# Mutating an antibody Fv against a Spartinivicinus STAS domain-containing protein

The target was a STAS domain-containing protein from Spartinivicinus: MPLLTYNHLNARVFKAPPSIDSSTIHRLGKDITDSAADVVLDCRFTDYIDVTGFRWLMNIQEKQQYKGKDMALVNVTGDFLRLLSVLHANHLLQIYDDIESYITHKEYS

Starting Fv, with each chain numbered sequentially: VH: EVQLQQSGAELVRPGALVKLSCKASGFSIRDYAIHWVKQRPEQGLEWIGWIIVANGKTIYDPRFRGKASITADTSSNTAYLQLSSLTSEDAAVYYCATIEFDGTLITYYWGQGTTLTVSA VL: DIQMTQSPSSLFASLGGKVTITCKASQDVIILLAWFQHKPGKGPRLLIHYVDILAPGIPSRFSGSGSGRDYSFSISNLEPEDIATYYCLQNRPGNTFGGGTKLEIK

Folding the sequences together gives this model.
């Protein structure tokens, strides 16, 4: 699945795949892990995550934090949010309803 | 190749202050956190804290607040651990470390350790 | 802060045998748990991260398991180079080592 990128408020927006798991994280690639800007994952078409996908997201978030940068998820659906809650990930990741909510938060922070 | 080279052994008096160094080569510390760990033979390992070098934010284990101060200098690619009001409890080997994630693998890089002795 | 209670504090075992070490957290650590080996004169060596994922170059005779507050680490087919002190580490919140387990082989 190719990634789409946008520049918003010094952030790069990447299209998340339908599933975030061992079969897909390799395609997300070095552009995300080596990003010099904030990373935003657009999850509008994402409806599944497993433990491997969760570990990958946590590692990216930590790497971004070490660079003084953010990682956030946007357009997280109710079903996907429930899966994140089962993994206890909804308290560990930055999640916004949409890109506008993310932008608003960054403008007032 | 990635390396962390620590300063040499220190012998200090009680009540003194010491500053230990951790020089990185093969990468810029600007993009990483530098962690410090204390090791005593009978008490094991304790994570002291870390610095996020890009923004200078430091995080300390509560047991080391007031004892430890972590700083970094990007121009020399070196992180520092300062220990104040030294006592015999501070005699230990101190390690610096950094953590890399390449998209698949997590790798820990450790310095060789610095032995601190506190003489009576 | 999270407390990590590691058991036992020391072990004696035979070559070729198996040992199991446990860590109990004071709170759910959400699989953010690693196991380290430490030998005198060297920095700690990562063996396992995220409960059960072997670090690169670590043989499959090392294994981990657990969830929530309760985690286990095992070494099978013990070899002389396994003489070391072993630590669990959790990194949510902060970084907290267990008290360590000194393994001796006799």
């Amino acid at each position: 699945m190719p990634l789409l990128t946008y520049n918003h408020l010094n952030a790069r927006v990447f299209k998340a795949p339908p599933s975030i798991d061992s079969s897909t994280i390799h395609r997300l690639g070095k552009d995300i892990t080596d990003s010099a800007a904030d990373v935003v994952l657009d999850c509008r078409f994402t409806d599944y995550i497993d433990v491997t996908g969760f570990r990958w997201l946590m590692n990216i978030q930590e790497k971004q934090q070490y660079k003084g940068k953010d990682m956030a998820l946007v357009n997280v659906t109710g079903d996907f949010l429930r899966l994140l809650s089962v993994l206890h990930a909804n308290h560990l990741l930055q999640i916004y309803d949409d890109i506008e909510s993310y932008i608003t938060h960054k403008e007032y922070s | 190749e990635v390396q962390l080279q620590q300063s040499g052994a220190e012998l200090v008096r009680p009540g003194a202050l010491v500053k230990l160094s951790c020089k990185a080569s093969g990468f810029s510390i600007r993009d990483y956190a530098i962690h410090w760990v204390k090791q005593r033979p009978e008490q094991g390992l304790e994570w002291i804290g870390w610095i996020i070098v890009a923004n200078g934010k430091t995080i300390y284990d509560p047991r080391f607040r007031g004892k430890a101060s972590i700083t970094a200098d990007t121009s020399s690619n070196t992180a520092y651990l300062q220990l104040s009001s030294l006592t015999s409890e501070d005699a230990a080997v101190y390690y610096c470390a950094t953590i890399e994630f390449d998209g698949t693998l997590i790798t820990y890089y450790w310095g060789q350790g610095t032995t601190l002795t506190v003489s009576a | 802060d999270i407390q990590m209670t590691q058991s036992p504090s020391s072990l004696f075992a035979s070559l070729g045998g198996k040992v199991t070490i446990t860590c109990k957290a004071s709170q759910d650590v959400i699989i953010l748990l690693a196991w380290f080996q430490h030998k005198p004169g060297k920095g700690p060596r990562l063996l396992i991260h995220y409960v059960d994922i072997l670090a690169p170059g670590i043989p499959s005779r090392f294994s981990g398991s657990g969830s929530g507050r309760d985690y286990s680490f095992s070494i099978s087919n013990l070899e002389p180079e396994d003489i070391a002190t072993y630590y669990c580490l959790q990194n949510r919140p902060g970084n907290t080592f267990g008290g360590g387990t000194k393994l001796e082989i006799k």

All structures and binding outcomes here were computed, and none was measured.

## Step 1: VL L32→W + VL Y50→E

VL L32 grazed target L92, while VL Y50 packed against and hydrogen-bonded to target R55 and N59. The predicted binding outlook was strongly negative. The model could not place the variant reliably, so the starting design remained the incumbent. Losing the well-connected tyrosine was a plausible cause, though the bulky tryptophan may have contributed.

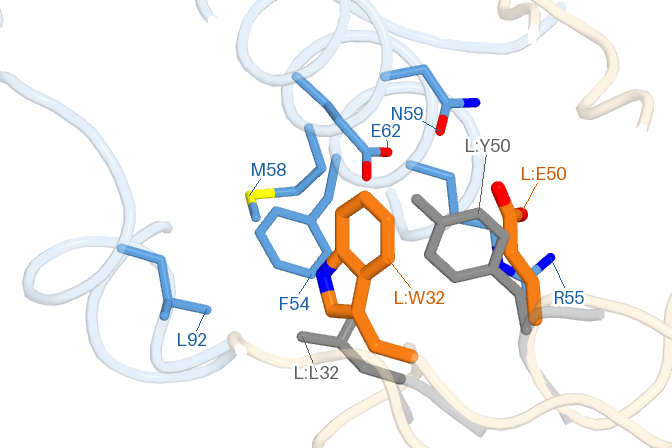
VL L32→W + VL Y50→E overlaid on the earlier pose near target R55, N59 and L92, with old side chains gray, new ones orange and target residues blue. Only one of the repeated predictions is pictured each time, with dashes for its possible hydrogen bonds; the discussion ignores those that don't recur across predictions.

## Step 2: VH R30→F + VH G103→H

VH R30 brushed target Y66, and VH G103 made a backbone hydrogen bond to target W56. This variant was predicted to bind about as well as the incumbent, which stayed.

The phenylalanine found no lasting contact. The histidine packed against target H26 and W56, hydrogen-bonding to H26 and, through the backbone, to N59. VH F101 traded target W56 and I60 for E62 and Y66, so gains and losses may have cancelled.

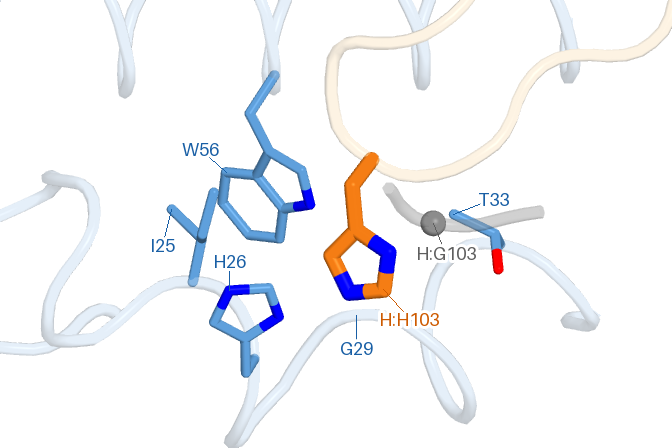
VH G103→H with target I25, H26 and W56.

## Step 3: VH I52→V + VH T104→I + VL I53→L

VH I52 lay against target Q65 and Y66, VH T104 only skimmed target H26, and VL I53 rested on target R55. The modelled effect on binding was favorable, and this became the incumbent.

VH I104 now packed against target T52, R55 and W56, with a backbone hydrogen bond to N59. VH V52 kept target Y66, while VL L53 loosened from R55. Elsewhere, VH H35 and I99 engaged target Y66, and VH E100 lost its salt bridge to target K63. Burying the more hydrophobic isoleucine could explain the gain, but no mutation was tested alone.

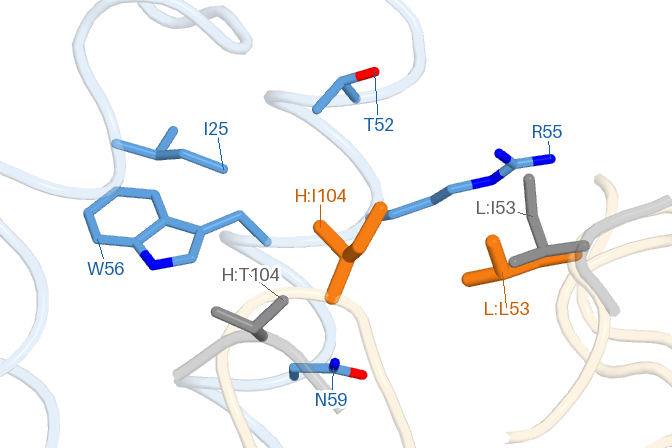
VH T104→I + VL I53→L with target T52, R55, W56 and N59, the old binder overlaid on the new pose.

## Step 4: VH Y32→W + VH A54→K + VL I30→G

VH Y32 had marginal contact with target Y66, VH A54 sat against target K67, and VL I30 covered target F54, H88 and L92. The prediction was a large regression from the incumbent, with no dependable pose. Glycine would leave that largely hydrophobic patch uncovered, and lysine beside target K67 could be repelled, but neither explanation was isolated.

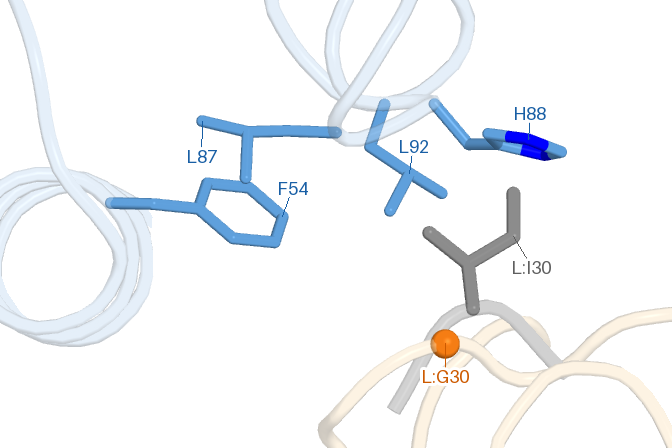
VL I30→G overlaid on the earlier pose with target F54, H88 and L92.

## Step 5: VH I104→V + VL I30→L + VL D52→S

VH I104 packed against target T52, R55 and W56, VL I30 against target F54, H88 and L92, and VL D52 formed a salt bridge with target R55. Per the model, these mutations severely impaired recognition, and they were dropped.

The valine moved to target H26, the leucine lost F54, and the serine made no stable contact. CDR-H3 slipped back toward its starting contacts, suggesting that the newer arrangement depended on the longer isoleucine. The missing salt bridge could also have hurt.

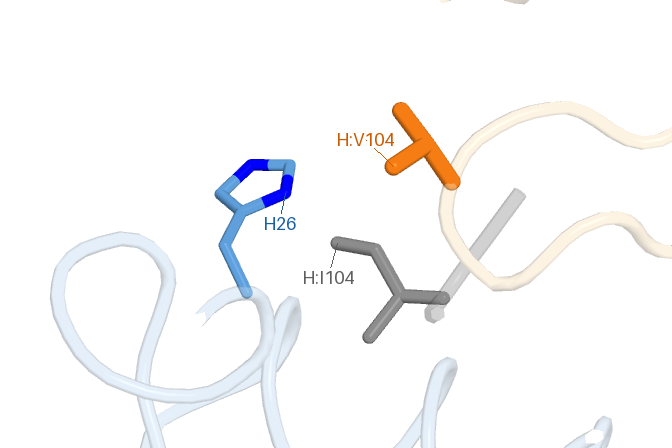
VH I104→V with target H26, the old binder overlaid on the new pose.

## Step 6: VH A54→I + VL Y50→T

VH A54 touched target K67. VL Y50 spanned target R55, M58 and N59, hydrogen-bonding to R55 and N59. The computed outlook for binding was very poor, and no trustworthy pose emerged, so the incumbent stood. Threonine has a hydroxyl but probably lacked the reach and flat surface of tyrosine. Enlarging VH A54 may also have crowded the interface.

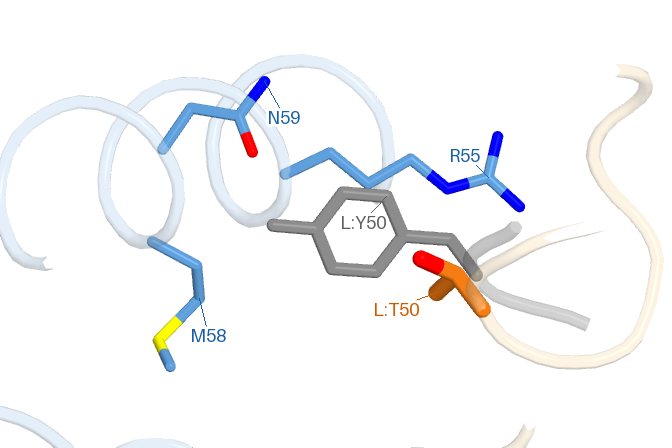
VL Y50→T overlaid on the earlier pose with target R55, M58 and N59.

## Step 7: VH Y32→L + VH F101→V

VH Y32 grazed target Y66, while VH F101 lay across target N59, E62, K63 and Y66. The variant was predicted to be a much weaker binder than the incumbent.

The leucine stayed peripheral. The valine kept only target N59 and K63, and VH I104 lost target T52 and R55. A short side chain apparently could not cover the same stretch of helix or support the neighboring loop residues.

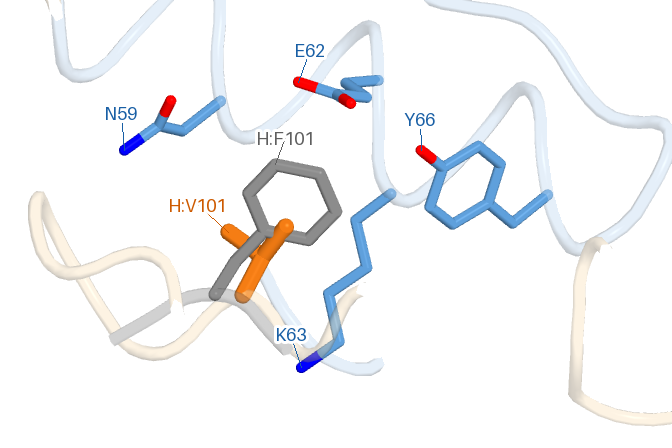
VH F101→V with target N59, E62, K63 and Y66.

## Step 8: VH H35→F + VL I30→L

VH H35 hydrogen-bonded to target Y66, and VL I30 contacted target F54, H88 and L92. The predicted effect on binding was detrimental, so neither mutation was kept.

Phenylalanine, lacking histidine's polar ring nitrogens, made no persistent contact, and VH I106 came off target N59. The leucine again missed target F54, hinting that isoleucine's branching suited this patch better.

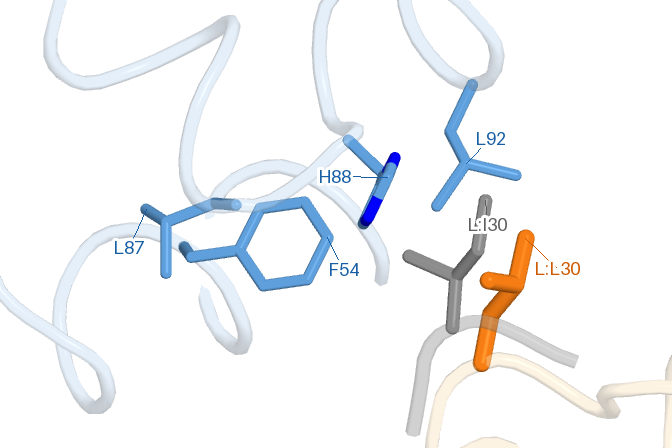
VL I30→L with target F54, H88 and L92.

## Step 9: VH I99→L + VL D28→S + VL Y50→R

VH I99 packed against target Y66, VL D28 hydrogen-bonded to target H88, and VL Y50 held target R55, M58 and N59. Modelled binding fell far below the incumbent's, and the complex could not be posed with confidence. Arginine beside target R55 might be repelled, but glutamate and threonine variants had also fared badly, making loss of the tyrosine the simpler shared explanation.

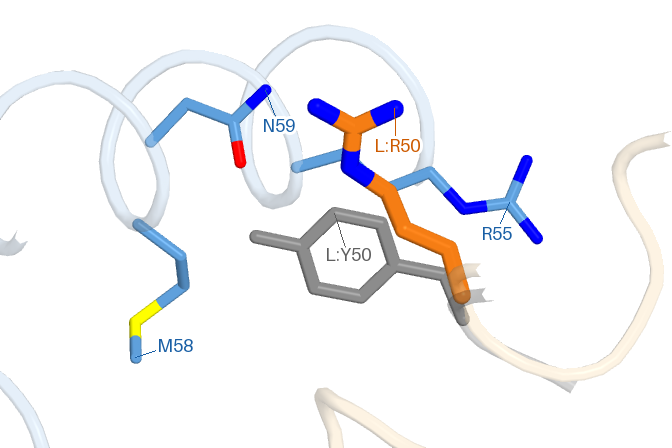
VL Y50→R overlaid on the earlier pose with target R55, M58 and N59.

## Step 10: VH R30→I + VH A33→G

VH R30 had no consistent target contact, and VH A33 packed against target Y66. According to the model, the pair enhanced recognition, and it was carried forward in a new incumbent.

Both new residues only brushed target Y66, but VH H35 now packed against that ring and VL L53 against target R55. Removing the alanine methyl may have let Y66 settle closer to the histidine, although the two mutations were not separated.

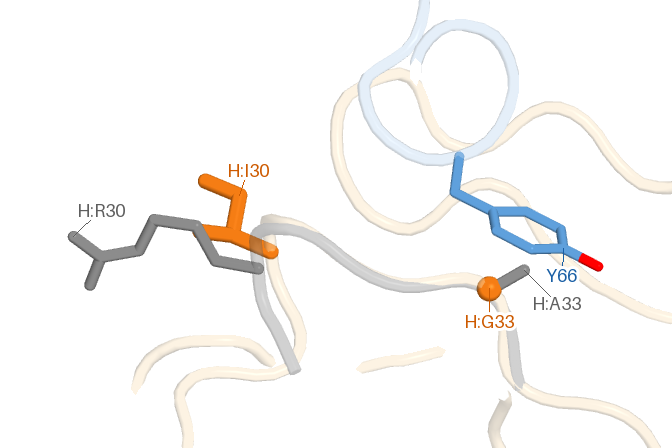
VH A33→G + VH R30→I with target Y66.

## Step 11: VH G103→S + VL Y50→N

VH G103 made a backbone hydrogen bond to target N59, and VL Y50 engaged target R55, M58 and N59. The predicted binding outlook was negative, leaving the incumbent in place.

The serine preserved its backbone bond. The asparagine held target R55 but lost M58 and N59, while VL L32 lost target L92 and VL L53 lost R55. The tyrosine ring again seemed necessary to span this surface.

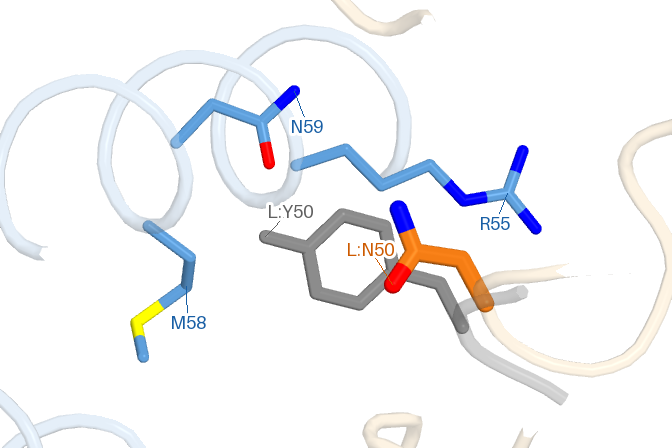
VL Y50→N with target R55, M58 and N59.

## Step 12: VH I106→Q + VL N91→S

VH I106 only skimmed target N59, and VL N91 did the same with target E62. This variant was a stronger predicted binder and became the incumbent.

The glutamine hydrogen-bonded to target N59 and E62, and VH L105 gained a backbone bond to N59. The serine made no regular contact. An amide plausibly suited this polar spot better than a hydrocarbon, though the smaller serine may have helped by making room.

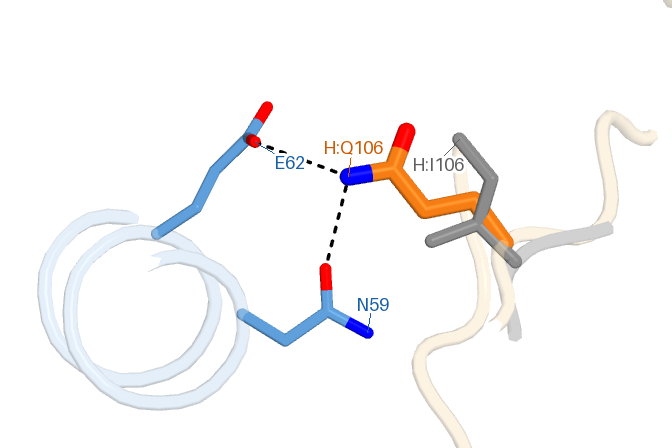
VH I106→Q with target N59 and E62.

## Step 13: VH F101→T + VH L105→N + VL I30→F

VH F101 covered target E62, K63 and Y66, VH L105 bonded through its backbone to target N59, and VL I30 met target F54, H88 and L92. The computed effect on binding was highly detrimental, and the set was discarded.

The threonine contacted only target N59 and K63, the asparagine lost its backbone bond, and the phenylalanine missed target F54. VH I104 lost its packing, and the restored salt bridge between VH E100 and target K63 did not compensate. As in step 7, shrinking VH F101 may have unseated the loop.

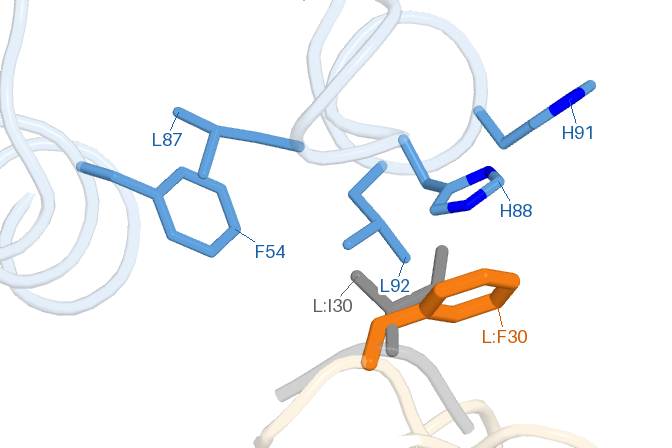
VL I30→F with target F54, H88 and L92.

## Step 14: VH G33→L + VL D52→Y

VH G33 lay just within reach of target Y66, and VL D52 was salt-bridged to target R55. The model returned a steep regression from the incumbent and no credible pose. Leucine could have crowded target Y66, while tyrosine removed the charge pairing with R55. Either might account for the result.

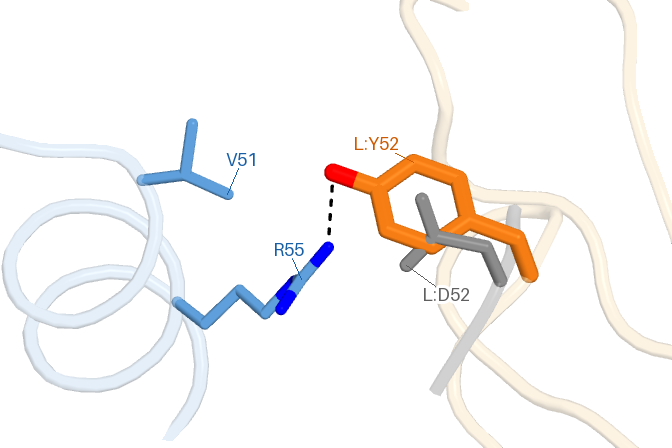
VL D52→Y with target V51 and R55.

## Step 15: VH L105→F + VL L53→W

VH L105 made a backbone bond to target N59, and VL L53 packed against target R55. In the model, recognition was badly impaired, so the incumbent stayed.

Tryptophan still contacted target R55, but phenylalanine only grazed N59. VL I30 lost target F54, VL L32 lost M58, and VL Y50 lost its bond to the N59 backbone. The added bulk may have pried the light chain away.

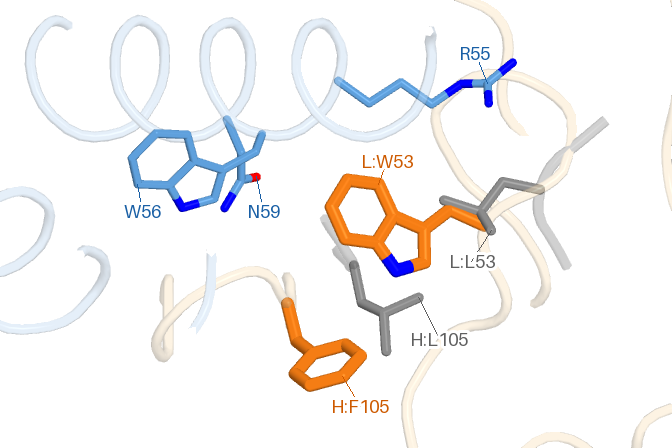
VL L53→W + VH L105→F with target R55, W56 and N59.

## Step 16: VH D102→N + VL L32→I + VL L53→Y

VH D102 brushed target N59, VL L32 packed against target M58 and L92, and VL L53 against target R55. The outlook for predicted binding was sharply negative, and nothing was retained.

The asparagine had no stable contact, the isoleucine only skimmed target M58, and the tyrosine only skimmed R55. VL I30 again lost target F54, and VL Y50 its bond to the N59 backbone. The resemblance to step 15 suggested that aromatics fitted poorly at VL 53.

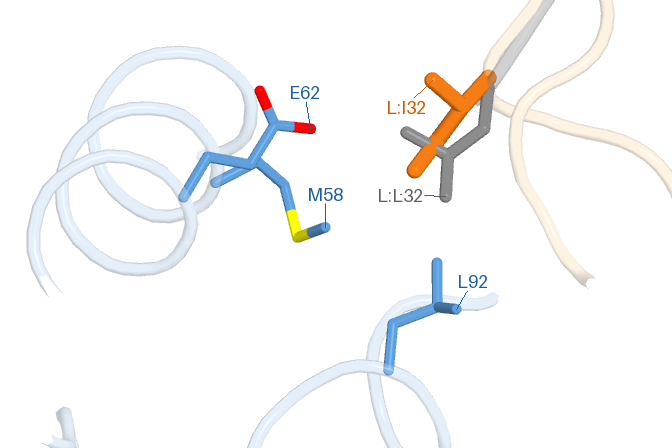
VL L32→I with target M58, E62 and L92.

## Step 17: VH D31→T + VH V52→I

VH D31 lightly touched target Y66 and K67, and VH V52 sat loosely beside target Q65 through G68. The variant's predicted binding was about the same as the incumbent's, and it was not adopted.

The threonine packed against target K67, while the isoleucine remained peripheral. This edge of the interface seemed tolerant of modest changes.

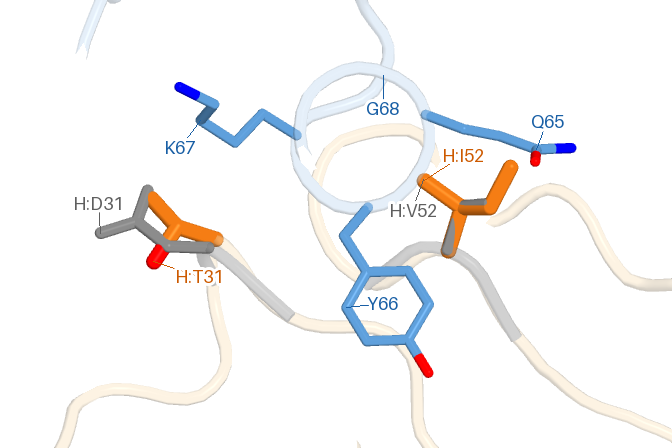
VH V52→I + VH D31→T with target Q65, Y66, K67 and G68.

## The final design and what the target wants

The best design came from step 12 and carried VH R30→I + A33→G + I52→V + T104→I + I106→Q and VL I53→L + N91→S. It had a confidently modelled interface and far better predicted binding than the start.

Final Fv: VH: EVQLQQSGAELVRPGALVKLSCKASGFSIIDYGIHWVKQRPEQGLEWIGWIVVANGKTIYDPRFRGKASITADTSSNTAYLQLSSLTSEDAAVYYCATIEFDGILQTYYWGQGTTLTVSA VL: DIQMTQSPSSLFASLGGKVTITCKASQDVIILLAWFQHKPGKGPRLLIHYVDLLAPGIPSRFSGSGSGRDYSFSISNLEPEDIATYYCLQSRPGNTFGGGTKLEIK

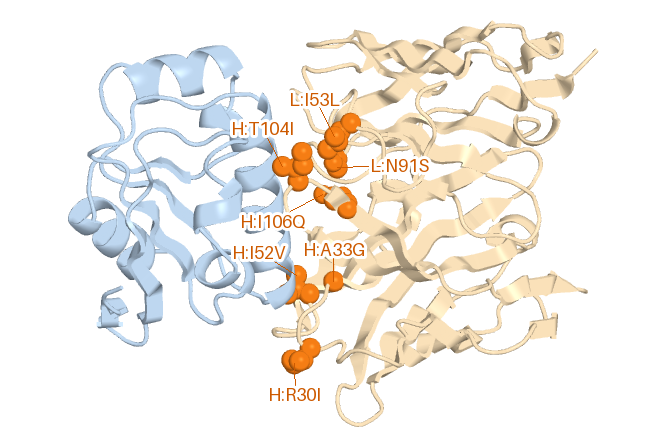
The final complex, with the target pale blue, the binder pale orange and side chains that differ from the start as orange spheres.

Mutations always came in groups, so the preferences at individual positions are inferences. On the heavy chain, the predictions favor isoleucine at VH 104 against target T52, R55 and W56, and a broad ring at VH F101 across target E62, K63 and Y66. Target N59 suits polar partners: the backbone of VH 103 to 105 and the amide of VH Q106, which also reaches target E62. Around target Y66, they favor VH H35 for hydrogen bonding, VH W50 and I99 for packing, and glycine at VH 33 for room.

On the light chain, they favor tyrosine at VL 50 across target R55, M58 and N59, with aspartate at VL 52 pairing with R55. Aliphatic side chains suit the neighboring surface: VL I30 on target F54, H88 and L92, VL L32 on M58 and L92, and VL L53 on R55.

The predictions argue against replacing VL Y50, I30 or D52, shrinking VH F101 or I104, and adding bulk at VH 33, VH 54 or VL 53.